# Swapping residues in an antibody against the S1 domain of bS1

The target is an S1 motif domain of the small ribosomal subunit protein bS1 from *Buchnera aphidicola* subsp. *Schizaphis graminum*.

Target sequence: GIEIKGIVKNLTDYGAFVDLGGVDGLLHITDMAWKRVKHPSEIVNVGDEINVKILKFDKERTRVSLGLK

Starting antibody Fv, heavy and light variable domains: VH: QVQLQESGPGLVKPSETLSLTCTVSGGSISRSWWSWIRQPPGKGLEWIGYIFLRRIPRYNPSLKSRVTISVDTAKNQFSLNLNSVTAADTAVYYCARLLRPSPDDENPDDNMDVWGQGTPVTVSS VL: DIVMTQSPLSLPVTPGEPASMSCRSSQSVQLAEDLNLLDWYLQKPGQSPQLLIYLASFRASGVSDRFSGSGSGTNFTLKISRVEAEDVGVYYCMQYGHGQITFGPGTKVDIK

Predicted structure:
Amino acid sequence: GIEIKGIVKNLTDYGAFVDLGGVDGLLHITDMAWKRVKHPSEIVNVGDEINVKILKFDKERTRVSLGLK
Amino acid sequence: QVQLQESGPGLVKPSETLSLTCTVSGGSISRSWWSWIRQPPGKGLEWIGYIFLRRIPRYNPSLKSRVTISVDTAKNQFSLNLNSVTAADTAVYYCARLLRPSPDDENPDDNMDVWGQGTPVTVSS
Amino acid sequence: DIVMTQSPLSLPVTPGEPASMSCRSSQSVQLAEDLNLLDWYLQKPGQSPQLLIYLASFRASGVSDRFSGSGSGTNFTLKISRVEAEDVGVYYCMQYGHGQITFGPGTKVDIK
């Protein structure tokens, strides 16, 4: 899991899509904080530059999963 | 289908500002990388910069001091200003929406690259 | 800054035969296992560039399965299993893993 800066691209009820410099990752709501979060906007906003950790890459689905630590 | 077309002067005098506009049709300027890339005669491709989220630019460090990229949402256009040009800035200039892989499958238009035809610019007295 | 190199710079080919070219970055573009921020573009004579391969190994939509990409970290390869006349042009690798985009110098593919 590499730490990288990303820019929040858009928010959904289940998480935030974050631009990692040419590939987007999903920061799922359950990975945003140690406590439960009802909506991603409690933690981040579109356009924020945030530090994220790459949790995994699912090559078959081309999906990058992220965490805030 | 999204299409991009560059426009602007083909001849610019040294020390002046090169101004180009990319007109986007068939879609709106989205959350992708709306980019400027150039190619000097007989040479390779050089990234100039892009603008993201209509307001967050990123620039090639070698050009950063002279480059501004901006969006005009009302005209559905994004633009390049390159200050203080020299003969080394002579090139074909492309605008492009670069592919950005995303796990958000419900927005597939952001997963296709689209390029303009390119516009030649000569810097000469 | 990231320096990209490509080898060979000129690649004469014979239709029907395989071709291979390489791209090297001065720093790793790998973000995770199997996740490498490197794309391949083809610029045919007189045309704008077109995407062939993204994330090192994924073919872009509409690209022939004769093209395949591989590699990781700092060393990447593009292969054409059976060269066709329409494959002539300049092939560029492009890295985007360090907050900036860098193109390689290109491999010019021509028919012998």

Nobody has measured binding for any of these designs; every structure and every effect described here is computed by a structure prediction model.

## Round 1: light L35→F + light L37→V

Residues are numbered sequentially along each chain, and the baseline is the best design so far, here the starting antibody. This pair of swaps in the first light-chain loop (CDR-L1) is disfavored by the calculation, so the baseline stays. Light L35 lies against target F57 and V64, and the larger F35 also reaches V23 and I54. Light L37 touches V23, a contact that V37 almost gives up. Farther away, heavy R31 loses target K9 and N10, and heavy R100 loses its salt bridge with D19, while heavy W33 gains contact with D19. The lost charge pairing may outweigh the added aromatic surface, but the two swaps cannot be separated here.

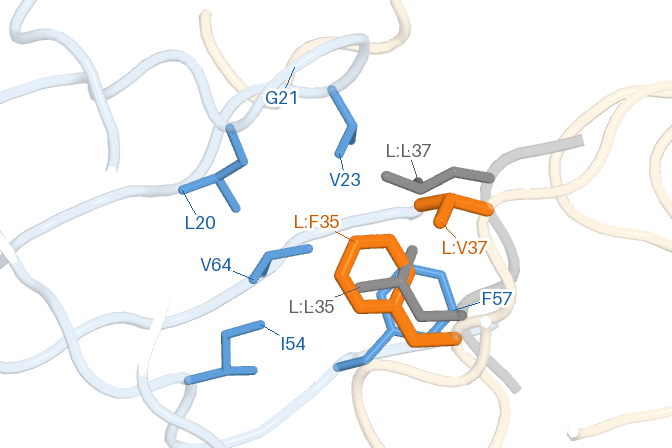
Light L35→F and L37→V near target L20, G21, V23, I54, F57 and V64, with the old side chains gray, the new ones orange and the target's residues blue. Throughout, dashed lines are the polar contacts of just the one model drawn; the description keeps to bonds found in a majority of the models.

## Round 2: light L31→G

This single swap, also in CDR-L1, is strongly disfavored by the calculation, and the baseline is unchanged. Light L31 rests its nonpolar side chain against target I4 and I54. Glycine has no side chain to put there, and the model no longer places the antibody on the target with any confidence, so there are no new contacts to interpret. The likely reason is the loss of that greasy contact with the two isoleucines.

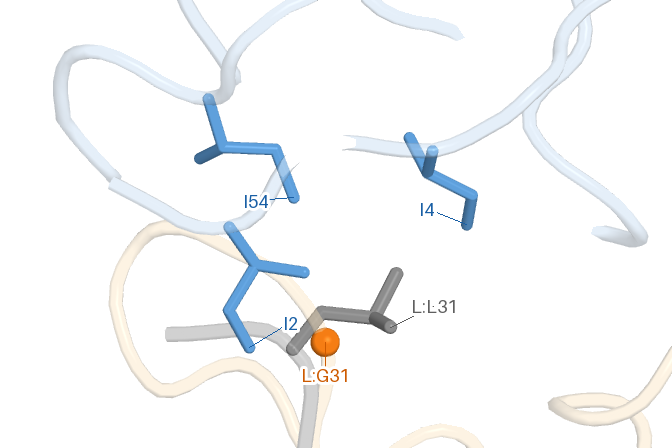
Light L31→G, with the variant laid onto the earlier design's pose, near target I2, I4 and I54.

## Round 3: light G99→F

Here a residue of the third light-chain loop (CDR-L3) changes, and the swap is favored by the calculation. The design with F99 becomes the new baseline. Light G99 makes no lasting contact with the target, whereas F99 lies against target I4, L20 and G21. The one loss elsewhere is light F58's contact with T62. A large aromatic side chain probably helps by covering nonpolar target surface that glycine leaves open.

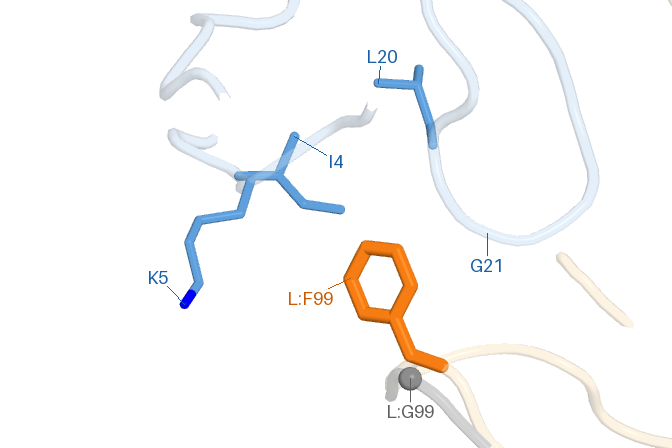
Light G99→F near target I4, K5, L20 and G21.

## Round 4: light L35→F

The phenylalanine from Round 1 returns, this time without the L37 swap and on the baseline carrying F99. It is again disfavored by the calculation, and L35 stays. On paper F35 loses nothing: it keeps the contacts with target F57 and V64 that L35 makes, and adds V23. The contacts therefore don't explain the result. What the round does show is that F35 is unfavorable on its own in this baseline, without any help from a change at L37.

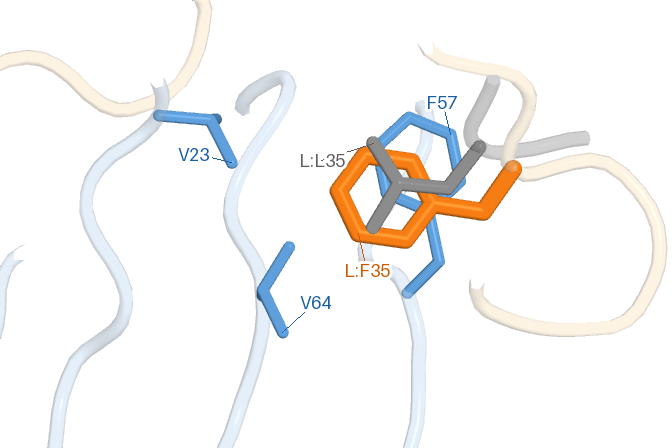
Light L35→F near target V23, F57 and V64.

## Round 5: light L35→W

A still larger aromatic at the same position is strongly disfavored by the calculation, and the baseline holds. Light L35 sits against target F57 and V64. With W35, the model finds no arrangement of the complex it can trust, so the new side chain's contacts can't be read. Size is the plausible culprit: phenylalanine is already unfavorable here, and the bulkier tryptophan fares worse still.

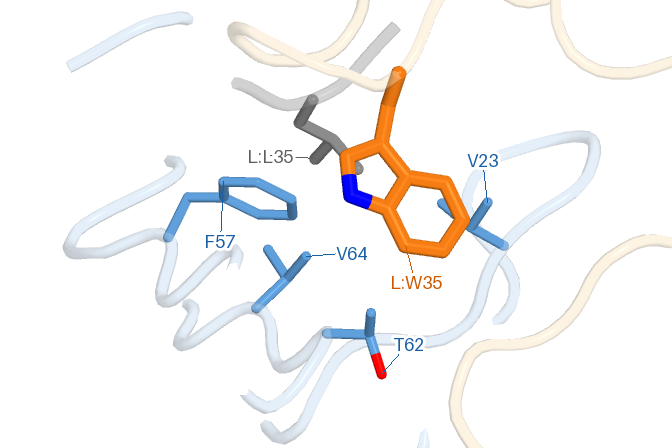
Light L35→W near target V23, F57, T62 and V64.

## Round 6: heavy D104→V + light D34→W

One swap falls in the third heavy-chain loop (CDR-H3) and the other in CDR-L1. Together they are disfavored by the calculation, and neither is kept. Heavy D104 touches target F17 and hydrogen-bonds to N10; V104 keeps only the F17 contact. Light D34 lies against target F57 and K59, and W34 touches the same two residues. Both swaps trade an acidic side chain for an uncharged one, which may cost polar interactions with N10 and K59. How much each contributes is unknown.

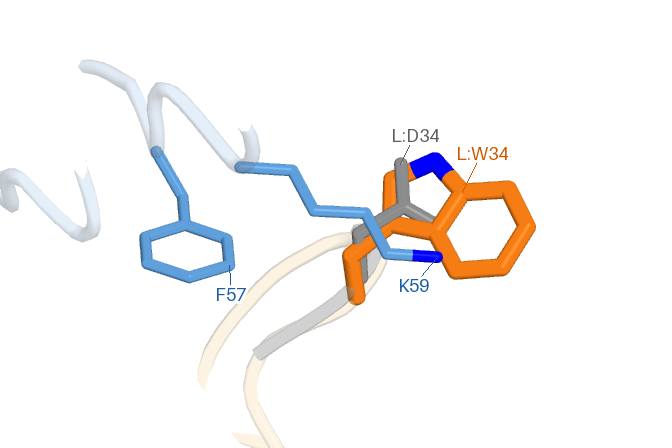
Light D34→W near target F57 and K59.

## Round 7: heavy F52→R + light L55→T

This pair, one swap in each chain's second loop (CDR-H2 and CDR-L2), is disfavored by the calculation, leaving the baseline as it was. Heavy F52 covers target I7, K9 and D19. R52 keeps none of that and ends up with its positive charge close to K9, which is also positive. Light L55 only grazes V23 and T62, and T55 touches nothing consistently. Around them, heavy R55 gains a hydrogen bond to the backbone of K9, but heavy W33 loses G21 and G22. Repulsion between like charges is a reasonable suspect, though the pair can't be split.

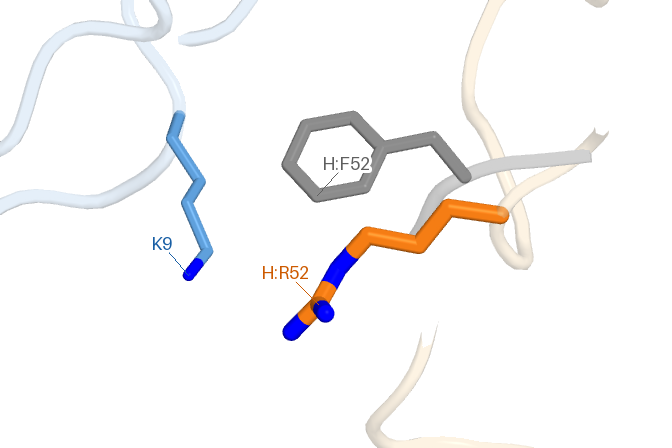
Heavy F52→R near target K9, with the old binder laid onto the new pose.

## Round 8: light L31→F

Position 31 of the light chain is revisited with an aromatic, and the swap is disfavored by the calculation, though less severely than glycine was. L31 remains in the baseline. F31 touches the same target residues as L31, namely I4 and I54. Two contacts even appear elsewhere, heavy P103 with G25 and light F58 with T62. Nothing in these contacts accounts for the poorer result.

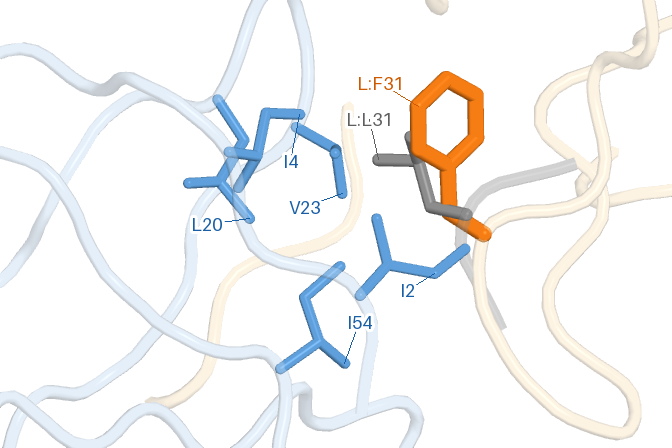
Light L31→F near target I2, I4, L20, V23 and I54.

## Round 9: heavy F52→N + heavy P101→L

With one swap in CDR-H2 and one in CDR-H3, the calculation is neutral: the pair comes out about level with the baseline, which is retained. Heavy N52 only grazes target I7, where F52 covers I7, K9 and D19. Heavy L101 keeps the backbone-to-backbone hydrogen bond that P101 makes with D24 and adds one with G22. A loss at 52 might be offsetting a gain at 101, but this round alone can't show it.

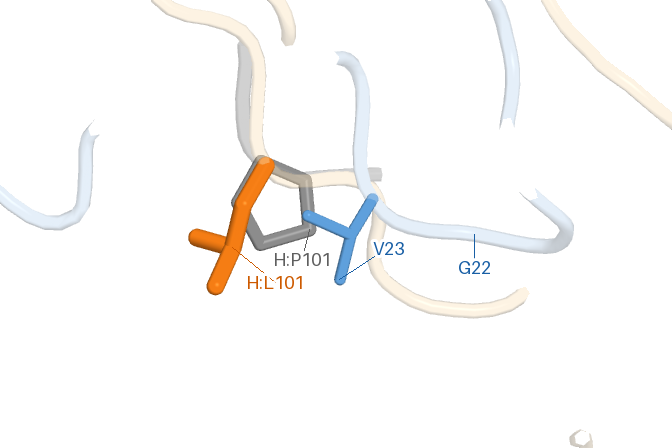
Heavy P101→L near target G22 and V23.

## Round 10: heavy R31→G

Removing this side chain from the first heavy-chain loop (CDR-H1) makes little difference: the swap is neither favored nor disfavored by the calculation, and the baseline stands. Heavy R31 lies against target K9 and N10, while G31 has only a trace of contact with K9. Arginine and lysine are both positively charged, so the contact being lost may have been worth little in the first place.

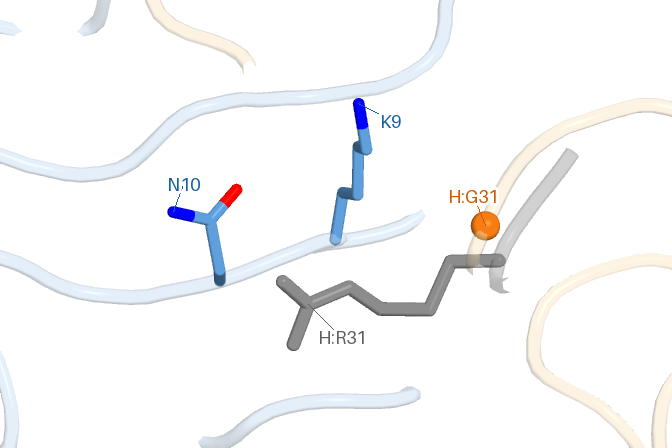
Heavy R31→G near target K9 and N10.

## Round 11: heavy P103→Y + light S57→D

This pair, in CDR-H3 and CDR-L2, is favored by the calculation, and both swaps enter the baseline. Heavy P103 touches target F17 and D24; Y103 keeps F17, gives up D24, and picks up L26 and R63. Light S57 makes only a fleeting contact with K59, whereas D57 forms a salt bridge with it. Wider aromatic contact and a new pairing of opposite charges could each help, and the credit must stay shared.

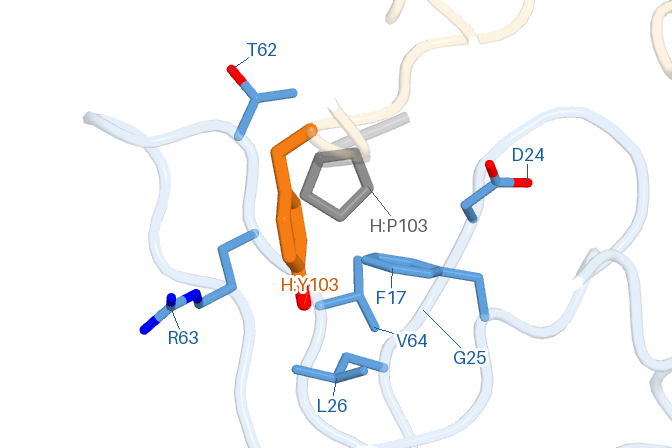
Heavy P103→Y near target F17, D24, G25, L26, T62, R63 and V64.

## Round 12: heavy R100→W

Swapping this CDR-H3 arginine for tryptophan is disfavored by the calculation, so R100 stays. Heavy R100 forms salt bridges with target D19 and D24, despite sitting near the positive K9. W100 touches G22 and makes a hydrogen bond to D19, but it carries no charge to pair with the two acids. Heavy Y103 gains T62 and V64 in this variant, evidently without making up the difference. Losing the salt bridges is the likely cost.

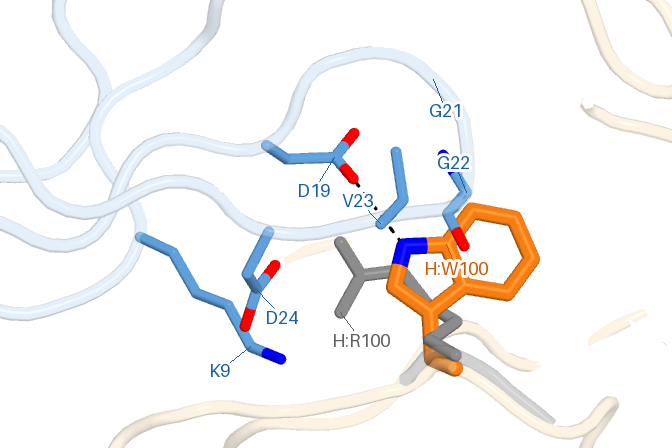
Heavy R100→W near target K9, D19, G21, G22, V23 and D24.

## Round 13: heavy R31→S

A small polar residue at heavy position 31 gives another neutral result, neither favored nor disfavored by the calculation, and the baseline keeps its arginine. R31 touches target K9 and N10 and hydrogen-bonds to the backbone of K9; S31 has only slight contact with K9. Heavy L53 gains V46. As with glycine, the arginine's contacts beside a positive lysine seem to contribute little.

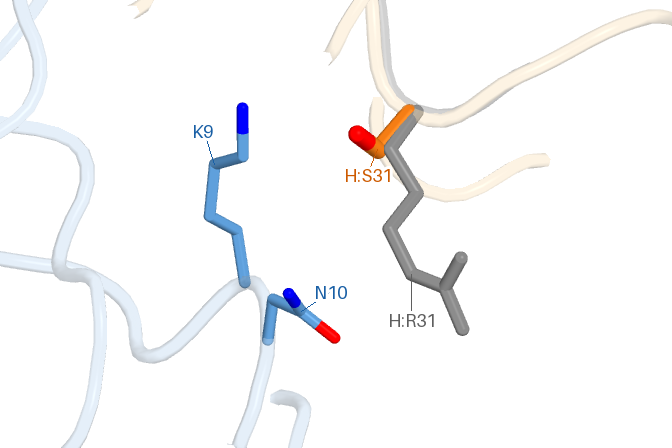
Heavy R31→S near target K9 and N10.

## Round 14: heavy L53→V

This swap in CDR-H2 trims a nonpolar side chain slightly, and it is disfavored by the calculation. L53 is kept. Heavy L53 lies against target K9, but V53 has no lasting contact with the target. Its neighbors shift too: heavy W33 gains a hydrogen bond to D19 but loses G21 and G22, and heavy R55 gains I7 and G47. Valine is shorter than leucine, and probably too short to hold the contact.

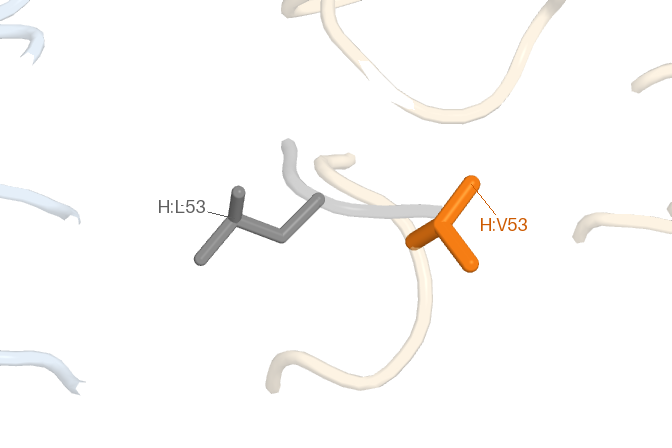
Heavy L53→V, with the old binder laid onto the new pose and no target residue close enough to be drawn.

## Round 15: heavy P101→L

The CDR-H3 swap from Round 9 comes back alone, on a baseline that now has Y103 and D57. This time it is favored by the calculation, and L101 joins the baseline. L101 keeps P101's contact with target V23 and its backbone-to-backbone hydrogen bond with D24, and adds one with G22. Heavy R100 also gains G22. Three contacts go: heavy R31 with N10, heavy I56 with I7, and light L37 with V23. The extra backbone hydrogen bond probably accounts for part of the gain.

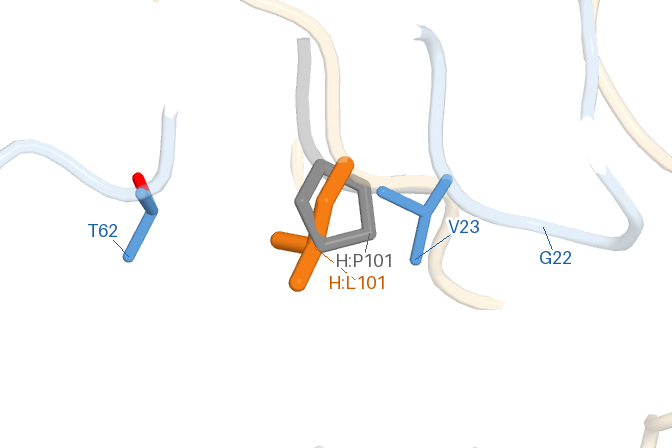
Heavy P101→L near target G22, V23 and T62.

## The best design

The best design overall is this last baseline, which combines light G99→F, heavy P103→Y, light S57→D and heavy P101→L. It is strongly favored over the starting antibody by the calculation, and its interface is predicted with confidence.

Final design, heavy and light variable domains: VH: QVQLQESGPGLVKPSETLSLTCTVSGGSISRSWWSWIRQPPGKGLEWIGYIFLRRIPRYNPSLKSRVTISVDTAKNQFSLNLNSVTAADTAVYYCARLLRLSYDDENPDDNMDVWGQGTPVTVSS VL: DIVMTQSPLSLPVTPGEPASMSCRSSQSVQLAEDLNLLDWYLQKPGQSPQLLIYLADFRASGVSDRFSGSGSGTNFTLKISRVEAEDVGVYYCMQYGHFQITFGPGTKVDIK

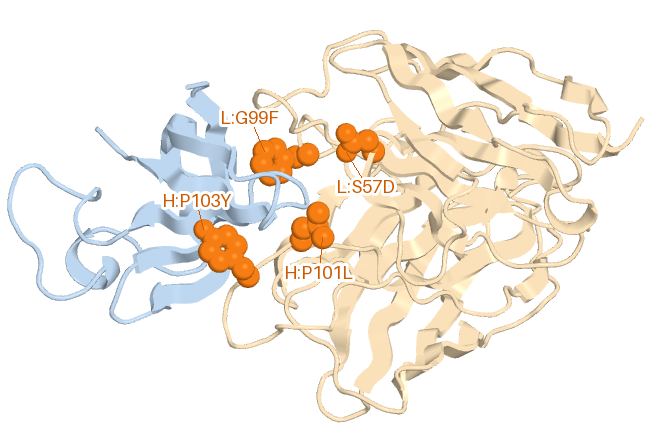
The whole final complex, with the target pale blue, the binder pale orange and the side chains that differ from the start shown as orange spheres.

## What this target wants from a binder

On the light chain, the predictions favor mid-sized nonpolar side chains in CDR-L1. Position 31, against target I4 and I54, does best with leucine; phenylalanine is worse and glycine far worse. Position 35, against F57, also prefers leucine, with phenylalanine worse and tryptophan far worse. Bulk is welcome at position 99 instead, where phenylalanine covers L20 and G21.

On the heavy chain, the predictions favor a positive charge at position 100, facing target D19 and D24, and leucine at 53, where valine falls short. Leucine at 101 is favored once Y103 and D57 are in place. Position 31 is tolerant: arginine, glycine and serine come out about equal.

Other lessons are less certain. Tyrosine at heavy 103, near F17, L26 and R63, and aspartate at light 57, paired with K59, are favored only as a pair. Keeping the acids at heavy 104 and light 34 looks sensible, but they were changed only together. Phenylalanine at heavy 52 also seems worth keeping, though both of its replacements came with a second swap.

What the predictions advise against is oversized aromatics in CDR-L1, loss of the charge that meets D19 and D24, and, more tentatively, a new positive charge beside K9. They also warn against counting contacts alone: phenylalanine at light 31 and 35 matches or extends leucine's contacts in the single-swap rounds, yet is disfavored both times.